# Reading an antibody interface on NADH:ubiquinone oxidoreductase subunit AB1b

An aspartate in an acid-rich helix is the most distinctive residue of this site, with side chains from both antibody chains converging on it. It belongs to the target, NADH:ubiquinone oxidoreductase subunit AB1b from Euteleostomi, and the binder is an antibody Fv. All structures and binding effects described here are computed predictions, and none has been measured.

Target sequence: MCRKIPSVGVLCRQYGDLPPLTLETIKERVMYVLKLYDKINPEKLQTSSHFMKDLGLDSLDQVEIIMAMEDEFGFEIPDAEAEKLMTPEEIVQYIADKKDVYE

Starting design: VH: EVQLQQSGAELVKPGASVKLSCKASGYEKDIRKAHWVKQRPGQGLEWIGLIYLAIGLTYYNEKFKTRATLTVDKSSSTAYMQLSSLTSEDSAVYYCARRLGGGGSRNAFVWGTGTTVTVSS VL: QIVLTQSPALMAASPGEKVTITCSVSSSDSDSYVHWYQQKSETSPKPWIYGTSNLASGVPIRFSGSGSGTSYSLTISSLEAEDAATYYCQQRYGTERTFGGGTKLEIK

Here is the predicted structure of the unmutated complex.
Amino acid sequence: MCRKIPSVGVLCRQYGDLPPLTLETIKERVMYVLKLYDKINPEKLQTSSHFMKDLGLDSLDQVEIIMAMEDEFGFEIPDAEAEKLMTPEEIVQYIADKKDVYE
Amino acid sequence: EVQLQQSGAELVKPGASVKLSCKASGYEKDIRKAHWVKQRPGQGLEWIGLIYLAIGLTYYNEKFKTRATLTVDKSSSTAYMQLSSLTSEDSAVYYCARRLGGGGSRNAFVWGTGTTVTVSS
Amino acid sequence: QIVLTQSPALMAASPGEKVTITCSVSSSDSDSYVHWYQQKSETSPKPWIYGTSNLASGVPIRFSGSGSGTSYSLTISSLEAEDAATYYCQQRYGTERTFGGGTKLEIK
């Protein structure tokens, strides 16, 4: 990941510089993306935090989060499966299952 | 229906920079994510990159990462792409595209009208 | 890097004929999908088929998509004159979106 000059207001992420997939690196990447989400207070974010009940997000926010995860991990999540992912740990487990990561 | 309105044609000299804009209109006006795609005359489509406003991340095709800069102005709901150090190979139509959150064909692109950039000496 | 190879690059067919356009992907993921776009001269591409087999809004039912793994296709069951266009397949690899080189379909 690279950081653009502060005047542009965004961080740059380069594909291919990311660590190998393990349960720990999946968790680190999921939490990193969520902490950057403009409506999430990073100090209140835990892996068990429910997006709607605990973080006050709505269903559109949940869709945006799932889309961000699709882009971070580079695959598409079908709508029926995506709508069930309401916590960071559920997202981590889903990605681990899809990528055959067990450790 | 969401419409993606792009800025007008640009005629520029080699070595210059260009900044193209893409503004959403219609009933889902907030721009949250924008892809940019290049099409040279008579040729196929080449993805340039993606800016993701909600998380503040930008992703680039390796070929463009040193010359392209993607930004969003949230107050005007406008996405921008700046391309620097232009050469004749940059003469192309540039499209913005996006996926809207919720409903419809979530995984399909809605394409903007395109901006023609002509680089000539 | 992923390469999408479309075949044929150019073809012509008569109205009423069945047309099949193929898209080969150099590497596959078990969760991969291919999307198709139609582009007519001097216009923006339009979504045509998404998620390999789903027709975009307004696409005639004579179009269909299929495939898995490294091999995908777009089929027109009975060609009509308005179907003359260039068709592109597209797939995600990581964060990048890669397009096929296109298939230009002309009417005889």

HC and LC mark residues of the antibody's heavy and light chains, and numbered residues without a prefix belong to the target. Numbering runs sequentially along each chain and follows no antibody scheme.

The central aspartate is Asp71. In the starting design it forms salt bridges with HC Lys33, LC Arg92 and LC Arg97. Earlier in the same helix, Glu64 pairs with HC Arg32, while the CDR-H2 loop lies along Leu36, Tyr37 and Asp38. From CDR-H3, HC Arg106 reaches Glu70 and Asp79. Each mutant below carries one substitution and is compared with the best design so far.

## The contacts around Asp71

Changing HC tyrosine 52 to glycine leaves predicted affinity about the same. The tyrosine rests against Met67, Ala68 and Asp71 and hydrogen-bonds to the backbone of Met67 and Ala68, whereas glycine makes no lasting contact. Elsewhere, HC Arg32 leaves Leu60 and HC Arg99 gains a salt bridge to Asp71. That new pairing may offset the missing ring, though the contacts do not settle the question. The tyrosine stays.

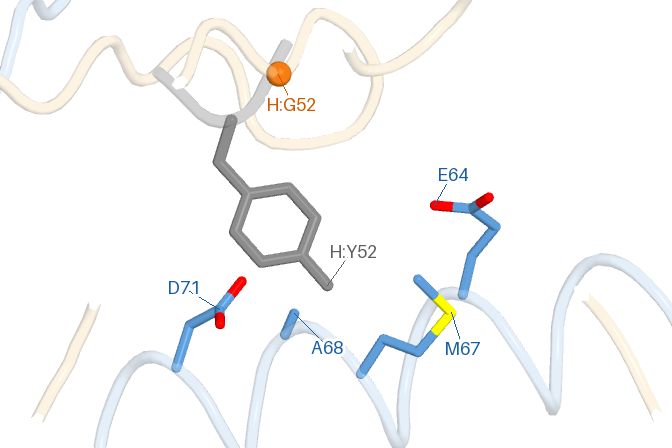
HC tyrosine 52 to glycine beside Glu64, Met67, Ala68 and Asp71, with the old side chain in gray, the new one in orange and target residues in blue. Only one of the repeated predictions is pictured each time, with dashes for its possible hydrogen bonds; the text goes by what most predictions agree on, which may be fewer bonds.

Substituting LC arginine 92 to valine gives a predicted loss. Arginine lies along Glu70, Phe75 and Glu76 and forms a salt bridge with Asp71. The valine mutant cannot be placed reliably on the target, so its contacts are unknown. A short, neutral side chain presumably lacks the reach and charge to serve this acidic patch, and arginine is retained.

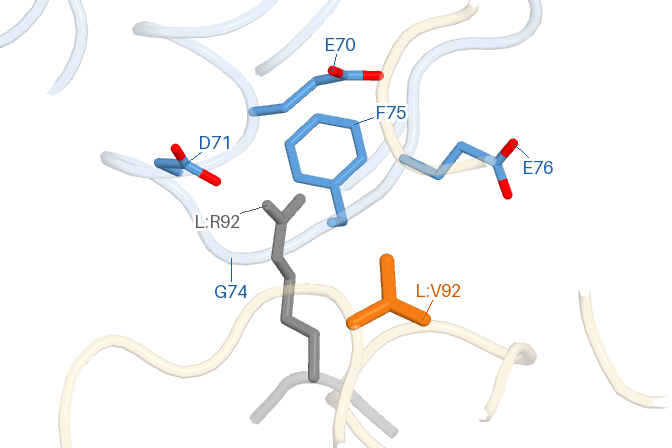
LC arginine 92 to valine, shown with Glu70, Asp71, Phe75 and Glu76.

## CDR-H1 and CDR-H2

With HC threonine 58 to leucine, predicted affinity is essentially unchanged. Threonine only grazes Leu11, while leucine settles against Arg3 and Ile5 near the target's N terminus. HC Arg32 meanwhile gains a salt bridge to Asp38 but loses its packing against Leu60 and Glu64, and HC Lys33 loses its salt bridge to Asp71. The added contact at the edge appears to be traded against others nearer the center, and the substitution is not kept.

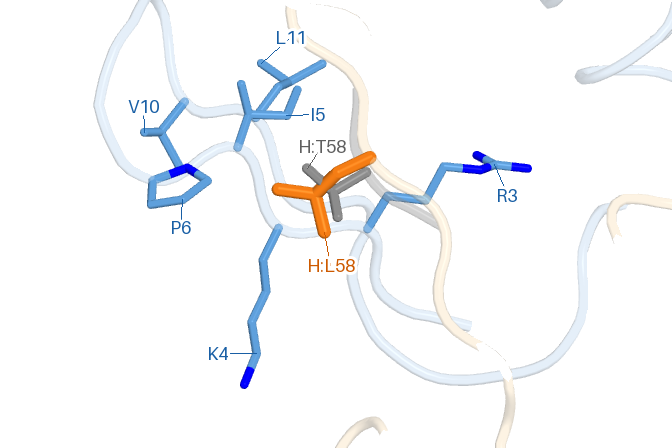
HC threonine 58 to leucine near Arg3, Ile5 and Leu11.

Predicted affinity decreases with HC arginine 32 to lysine. The arginine packs against Leu60 and Glu64 and makes a salt bridge with Glu64, despite sitting near the like-charged Lys39. With lysine, the model finds no dependable binding arrangement. Since the charge is preserved, the likely difference is arginine's longer reach and flat guanidinium group, which can donate hydrogen bonds in several directions. The starting design remains the best design so far.

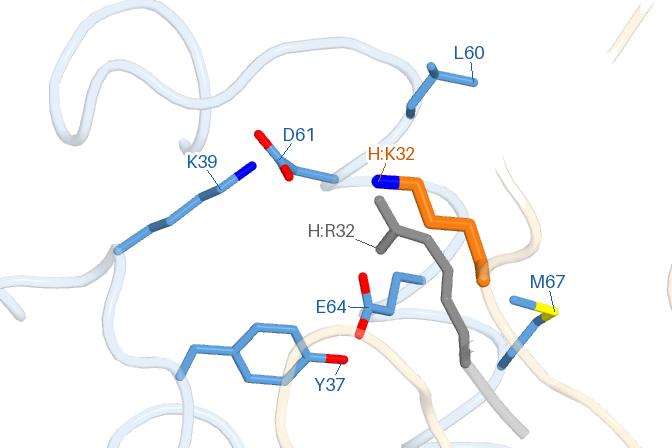
HC arginine 32 to lysine among Lys39, Leu60, Asp61 and Glu64.

The substitution of HC alanine 54 to asparagine brings a large predicted gain. Alanine touches Tyr37 and shares a backbone-to-backbone hydrogen bond with Asp38. Asparagine keeps both and also engages Glu64, packing against it and hydrogen-bonding to it through side chain and backbone. HC Arg32 gains a hydrogen bond to Tyr37 as well. The amide seems well sized to donate to the Glu64 carboxylate without displacing the loop from Asp38. This mutant becomes the best design so far, and subsequent mutants carry HC Asn54.

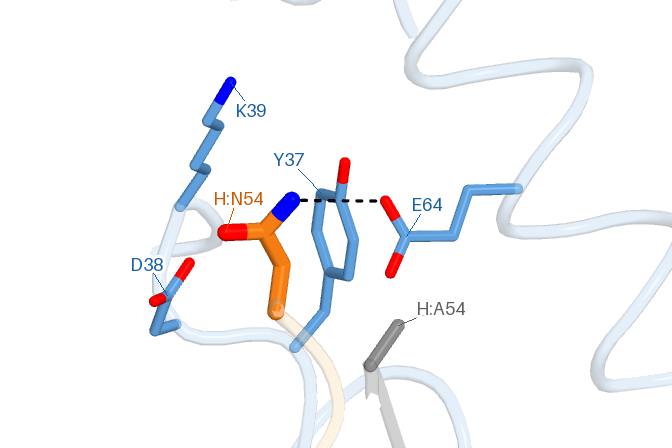
HC alanine 54 to asparagine, with Tyr37, Asp38 and Glu64.

Taking HC asparagine 54 to valine causes a large predicted loss. Valine only brushes Asp38 and Glu64, giving up the hydrogen bonds to both along with the packing against Tyr37. Contacts appear elsewhere, including HC Tyr52 with Asp71, HC Thr58 with the Lys4 backbone and HC Tyr59 with Arg3, but they do not compensate. Valine's side chain cannot donate a hydrogen bond, and its branching near the main chain may spoil the backbone pairing that even alanine maintains. Asparagine stays.

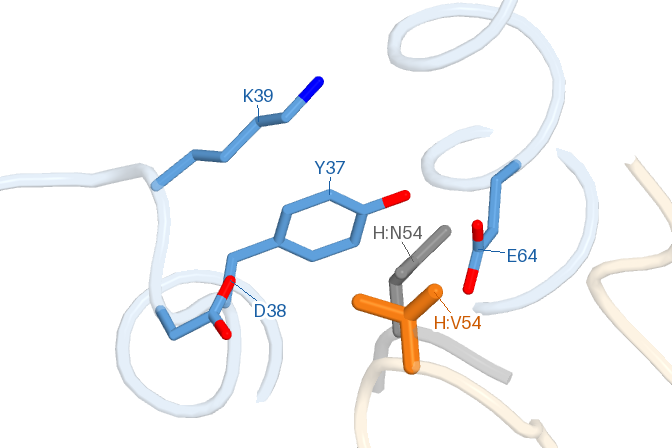
HC asparagine 54 to valine, with Tyr37, Asp38 and Glu64.

For HC arginine 32 to proline, predicted affinity is lower. In the best design so far, this arginine hydrogen-bonds to Tyr37 and forms salt bridges with Asp61 and Glu64. Proline still packs against Leu60 and Glu64 and also touches Met67, but it makes none of the polar contacts. Together with the lysine result, this suggests that neither packing nor charge is enough alone. Arginine supplies both with a suitable geometry, and it is retained.

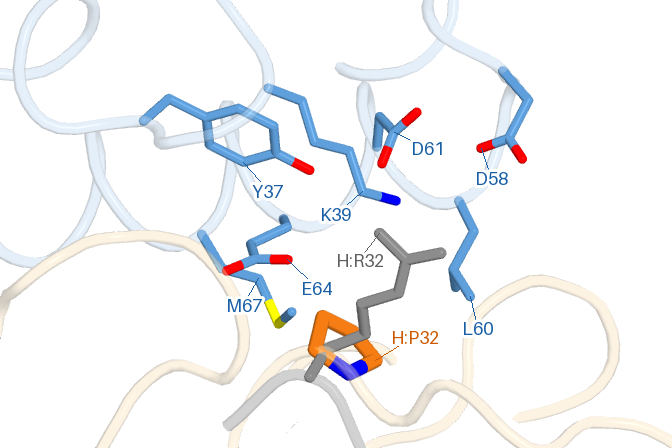
HC arginine 32 to proline beside Tyr37, Leu60, Asp61, Glu64 and Met67.

A predicted loss follows from HC asparagine 54 to serine. Serine preserves the Tyr37 packing and the backbone bond to Asp38 but lets go of Glu64, leaving the same contacts that alanine makes. HC Thr58 and HC Tyr59 pick up Lys4 and Arg3, again without making up the difference. The hydroxyl is probably too short to reach the carboxylate, which would explain why polarity alone does not suffice. The design keeps asparagine.

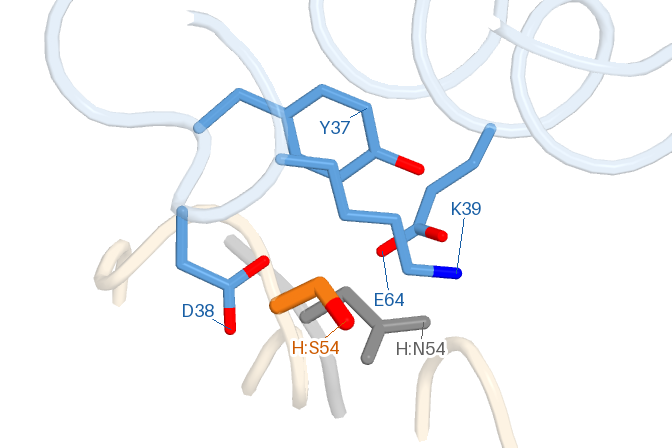
HC asparagine 54 to serine, with Tyr37, Asp38 and Glu64.

When the substitution is HC leucine 53 to histidine, predicted affinity decreases sharply. Leucine has only a glancing contact with Glu64, and histidine has no stable contact at all, yet the antibody shifts on the target. HC Arg32 loses Tyr37, Leu60 and Asp61, while HC Tyr52 gains Asp71 and both HC Thr58 and HC Tyr60 gain Lys4. The effect is probably indirect: a polar ring may disturb nonpolar packing that positions the neighboring loops. Histidine is not carried forward.

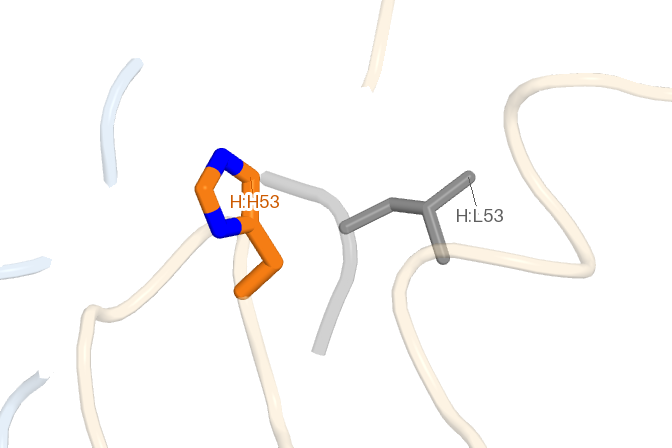
HC leucine 53 to histidine, with no target residue near enough to be drawn.

The mutant with HC leucine 57 to asparagine shows a large predicted loss. Leucine packs against Leu36, a hydrophobic contact in a largely charged site. With asparagine the complex is too uncertain for its contacts to be read. The side chains are similar in size, so the likely cause is a polar amide facing a surface that offers it no good hydrogen-bonding partner. Leucine remains.

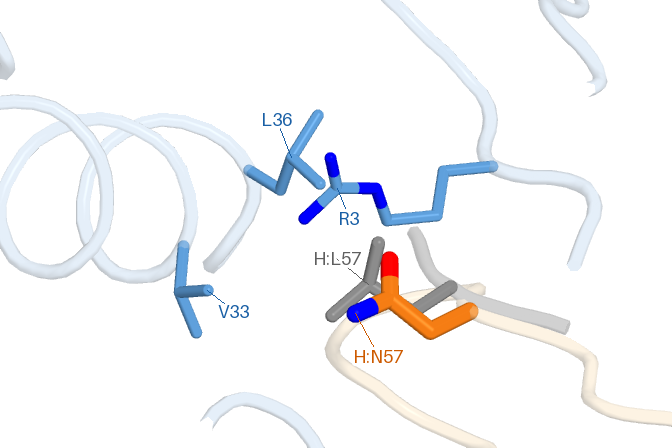
HC leucine 57 to asparagine near Arg3, Val33 and Leu36.

## CDR-L3 and the end of the acidic helix

Predicted affinity holds roughly level with LC arginine 92 to lysine. In the best design so far, arginine hydrogen-bonds to the Glu70 backbone, packs against Glu70 and Glu76, and forms a salt bridge with Asp71. Lysine reproduces all of this and adds packing against Asp71. Unlike HC position 32, this position appears to accept either long, positively charged side chain. With no clear advantage to switching, arginine stays.

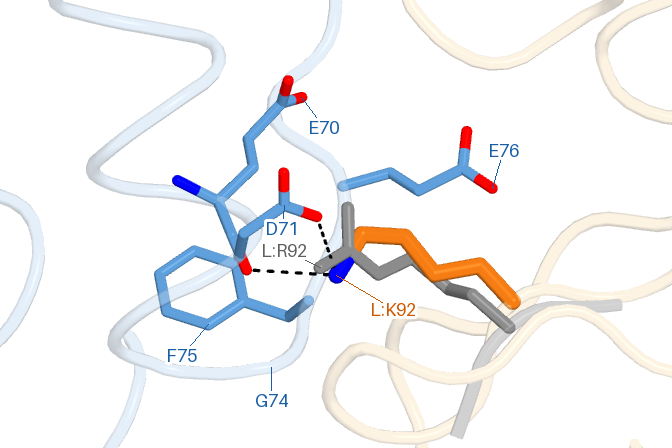
LC arginine 92 to lysine, shown with Glu70, Asp71 and Glu76.

Changing LC glycine 94 to proline makes little difference to predicted affinity. Glycine lightly touches Tyr15 and Gly74. Proline does the same and also grazes Phe75, while the adjacent LC Thr95 gains a hydrogen bond to the Asp71 backbone. The loop seems to tolerate the rigid ring without profiting from it, and the substitution is not adopted.

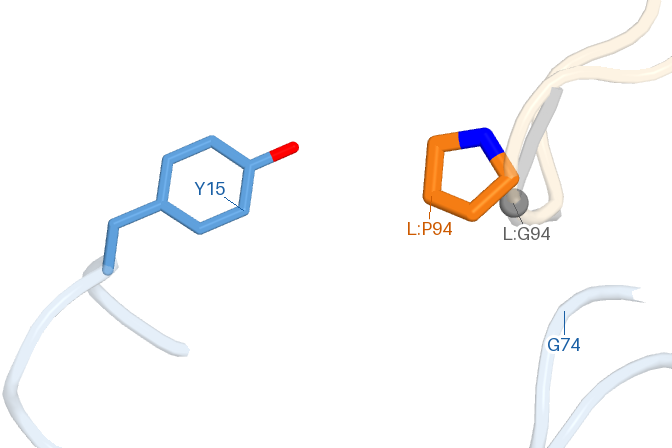
LC glycine 94 to proline next to Tyr15 and Gly74.

With LC arginine 92 to asparagine, predicted affinity is lower. Asparagine hydrogen-bonds to Glu76 but gives up the Asp71 salt bridge and the contacts with Glu70. HC Tyr59 gains a hydrogen bond to Glu72 and LC Tyr33 meets Pro78, without restoring the balance. Valine, lysine and asparagine together suggest that this position needs a positive charge on a long side chain, although they do not separate length from charge. Arginine is kept.

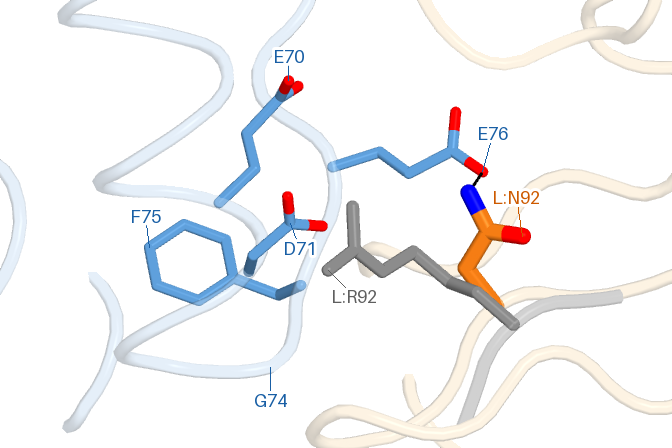
LC arginine 92 to asparagine, shown with Glu70, Asp71 and Glu76.

The substitution of LC threonine 95 to tyrosine yields a predicted gain. Both side chains pack against Asp71, and no new partner appears, so the contacts do not explain the result. The broader ring may cover the surface more closely or steady CDR-L3. This mutant, with LC Tyr95 added to HC Asn54, becomes the best design so far.

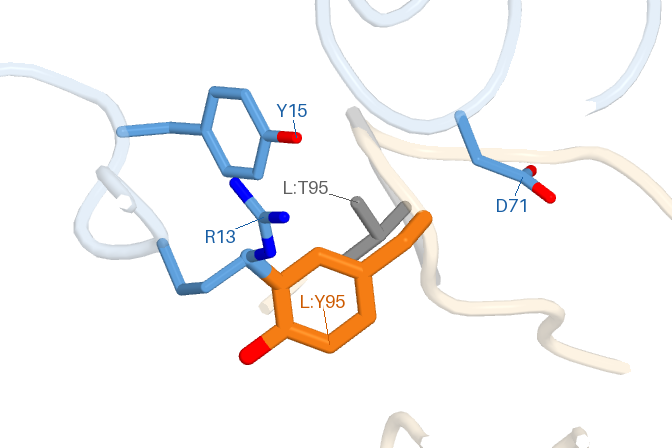
LC threonine 95 to tyrosine, with Arg13, Tyr15 and Asp71.

## Loop residues facing Glu64 and Asp71

Predicted affinity increases with HC leucine 53 to phenylalanine. Like leucine, phenylalanine only skims Glu64, so direct contacts offer no explanation. Set beside histidine, it suggests that a ring fits here provided it is nonpolar, perhaps because it supports the loop from within the antibody. HC Phe53 joins the earlier substitutions in the best design so far.

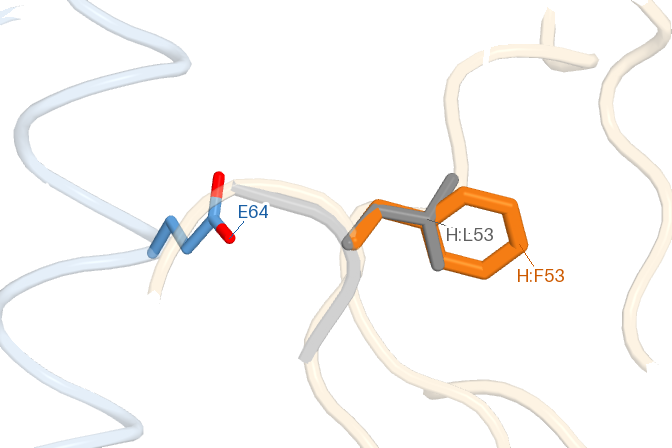
HC leucine 53 to phenylalanine near Glu64.

Substituting LC arginine 97 to glycine produces a large predicted loss. Arginine forms a salt bridge with Asp71, and glycine has no persistent contact with the target. CDR-H3 contacts also change: HC Arg99 leaves Val63, and HC Arg106 leaves Val63 and Ile66. New links from HC Arg99 to Glu70, HC Gly104 to Ile77 and HC Asn107 to Glu76 do not compensate. The arginine may therefore both anchor Asp71 and help hold CDR-H3 against the helix. It is retained.

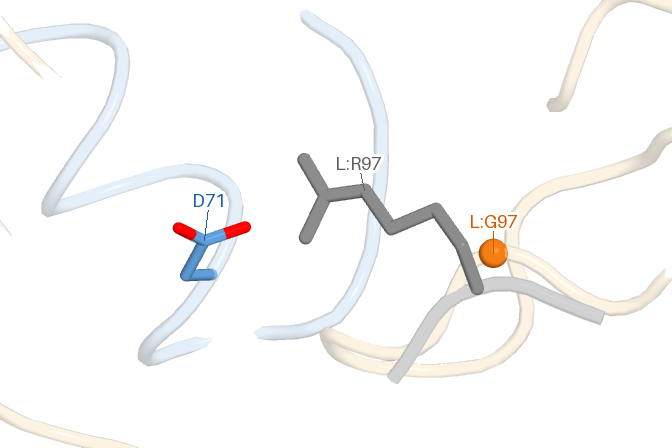
LC arginine 97 to glycine opposite Asp71.

## The assembled interface

The best design overall combines HC alanine 54 to asparagine, LC threonine 95 to tyrosine and HC leucine 53 to phenylalanine. Its predicted affinity is much higher than that of the starting design, and its interface is modelled with confidence.

Final design: VH: EVQLQQSGAELVKPGASVKLSCKASGYEKDIRKAHWVKQRPGQGLEWIGLIYFNIGLTYYNEKFKTRATLTVDKSSSTAYMQLSSLTSEDSAVYYCARRLGGGGSRNAFVWGTGTTVTVSS VL: QIVLTQSPALMAASPGEKVTITCSVSSSDSDSYVHWYQQKSETSPKPWIYGTSNLASGVPIRFSGSGSGTSYSLTISSLEAEDAATYYCQQRYGYERTFGGGTKLEIK

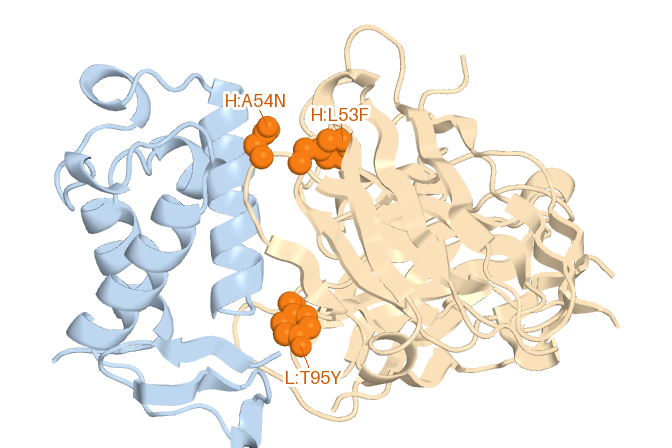
The whole final complex, with the target in pale blue, the binder in pale orange and the side chains that differ from the start as orange spheres.

Around Asp71, the predictions favor long, positively charged side chains: arginine at LC 97, and arginine or lysine at LC 92. Tyrosine is preferred to threonine at LC 95. Around Glu64 they favor specific hydrogen-bond donors, with arginine at HC 32 also reaching Asp61 and Tyr37, and asparagine at HC 54 preserving the backbone link to Asp38. Nonpolar residues are favored at HC 57, where leucine meets Leu36, and at HC 53, where phenylalanine does best of those tried. HC Arg106 spans Val63, Ile66, Met67, Glu70 and Asp79 in the final model, but its contribution is untested.

The predictions argue against short, neutral replacements for the arginines at HC 32, LC 92 and LC 97, and against lysine at HC 32. They also disfavor valine or serine at HC 54, histidine at HC 53 and asparagine at HC 57. HC 52, HC 58 and LC 94 each tolerate the one substitution tried, and added contact with the target's N terminus brings no predicted gain in these mutants. The modelled preference is for a binder that holds both Glu64 and Asp71 with well-placed polar groups and keeps a hydrophobic side chain against Leu36.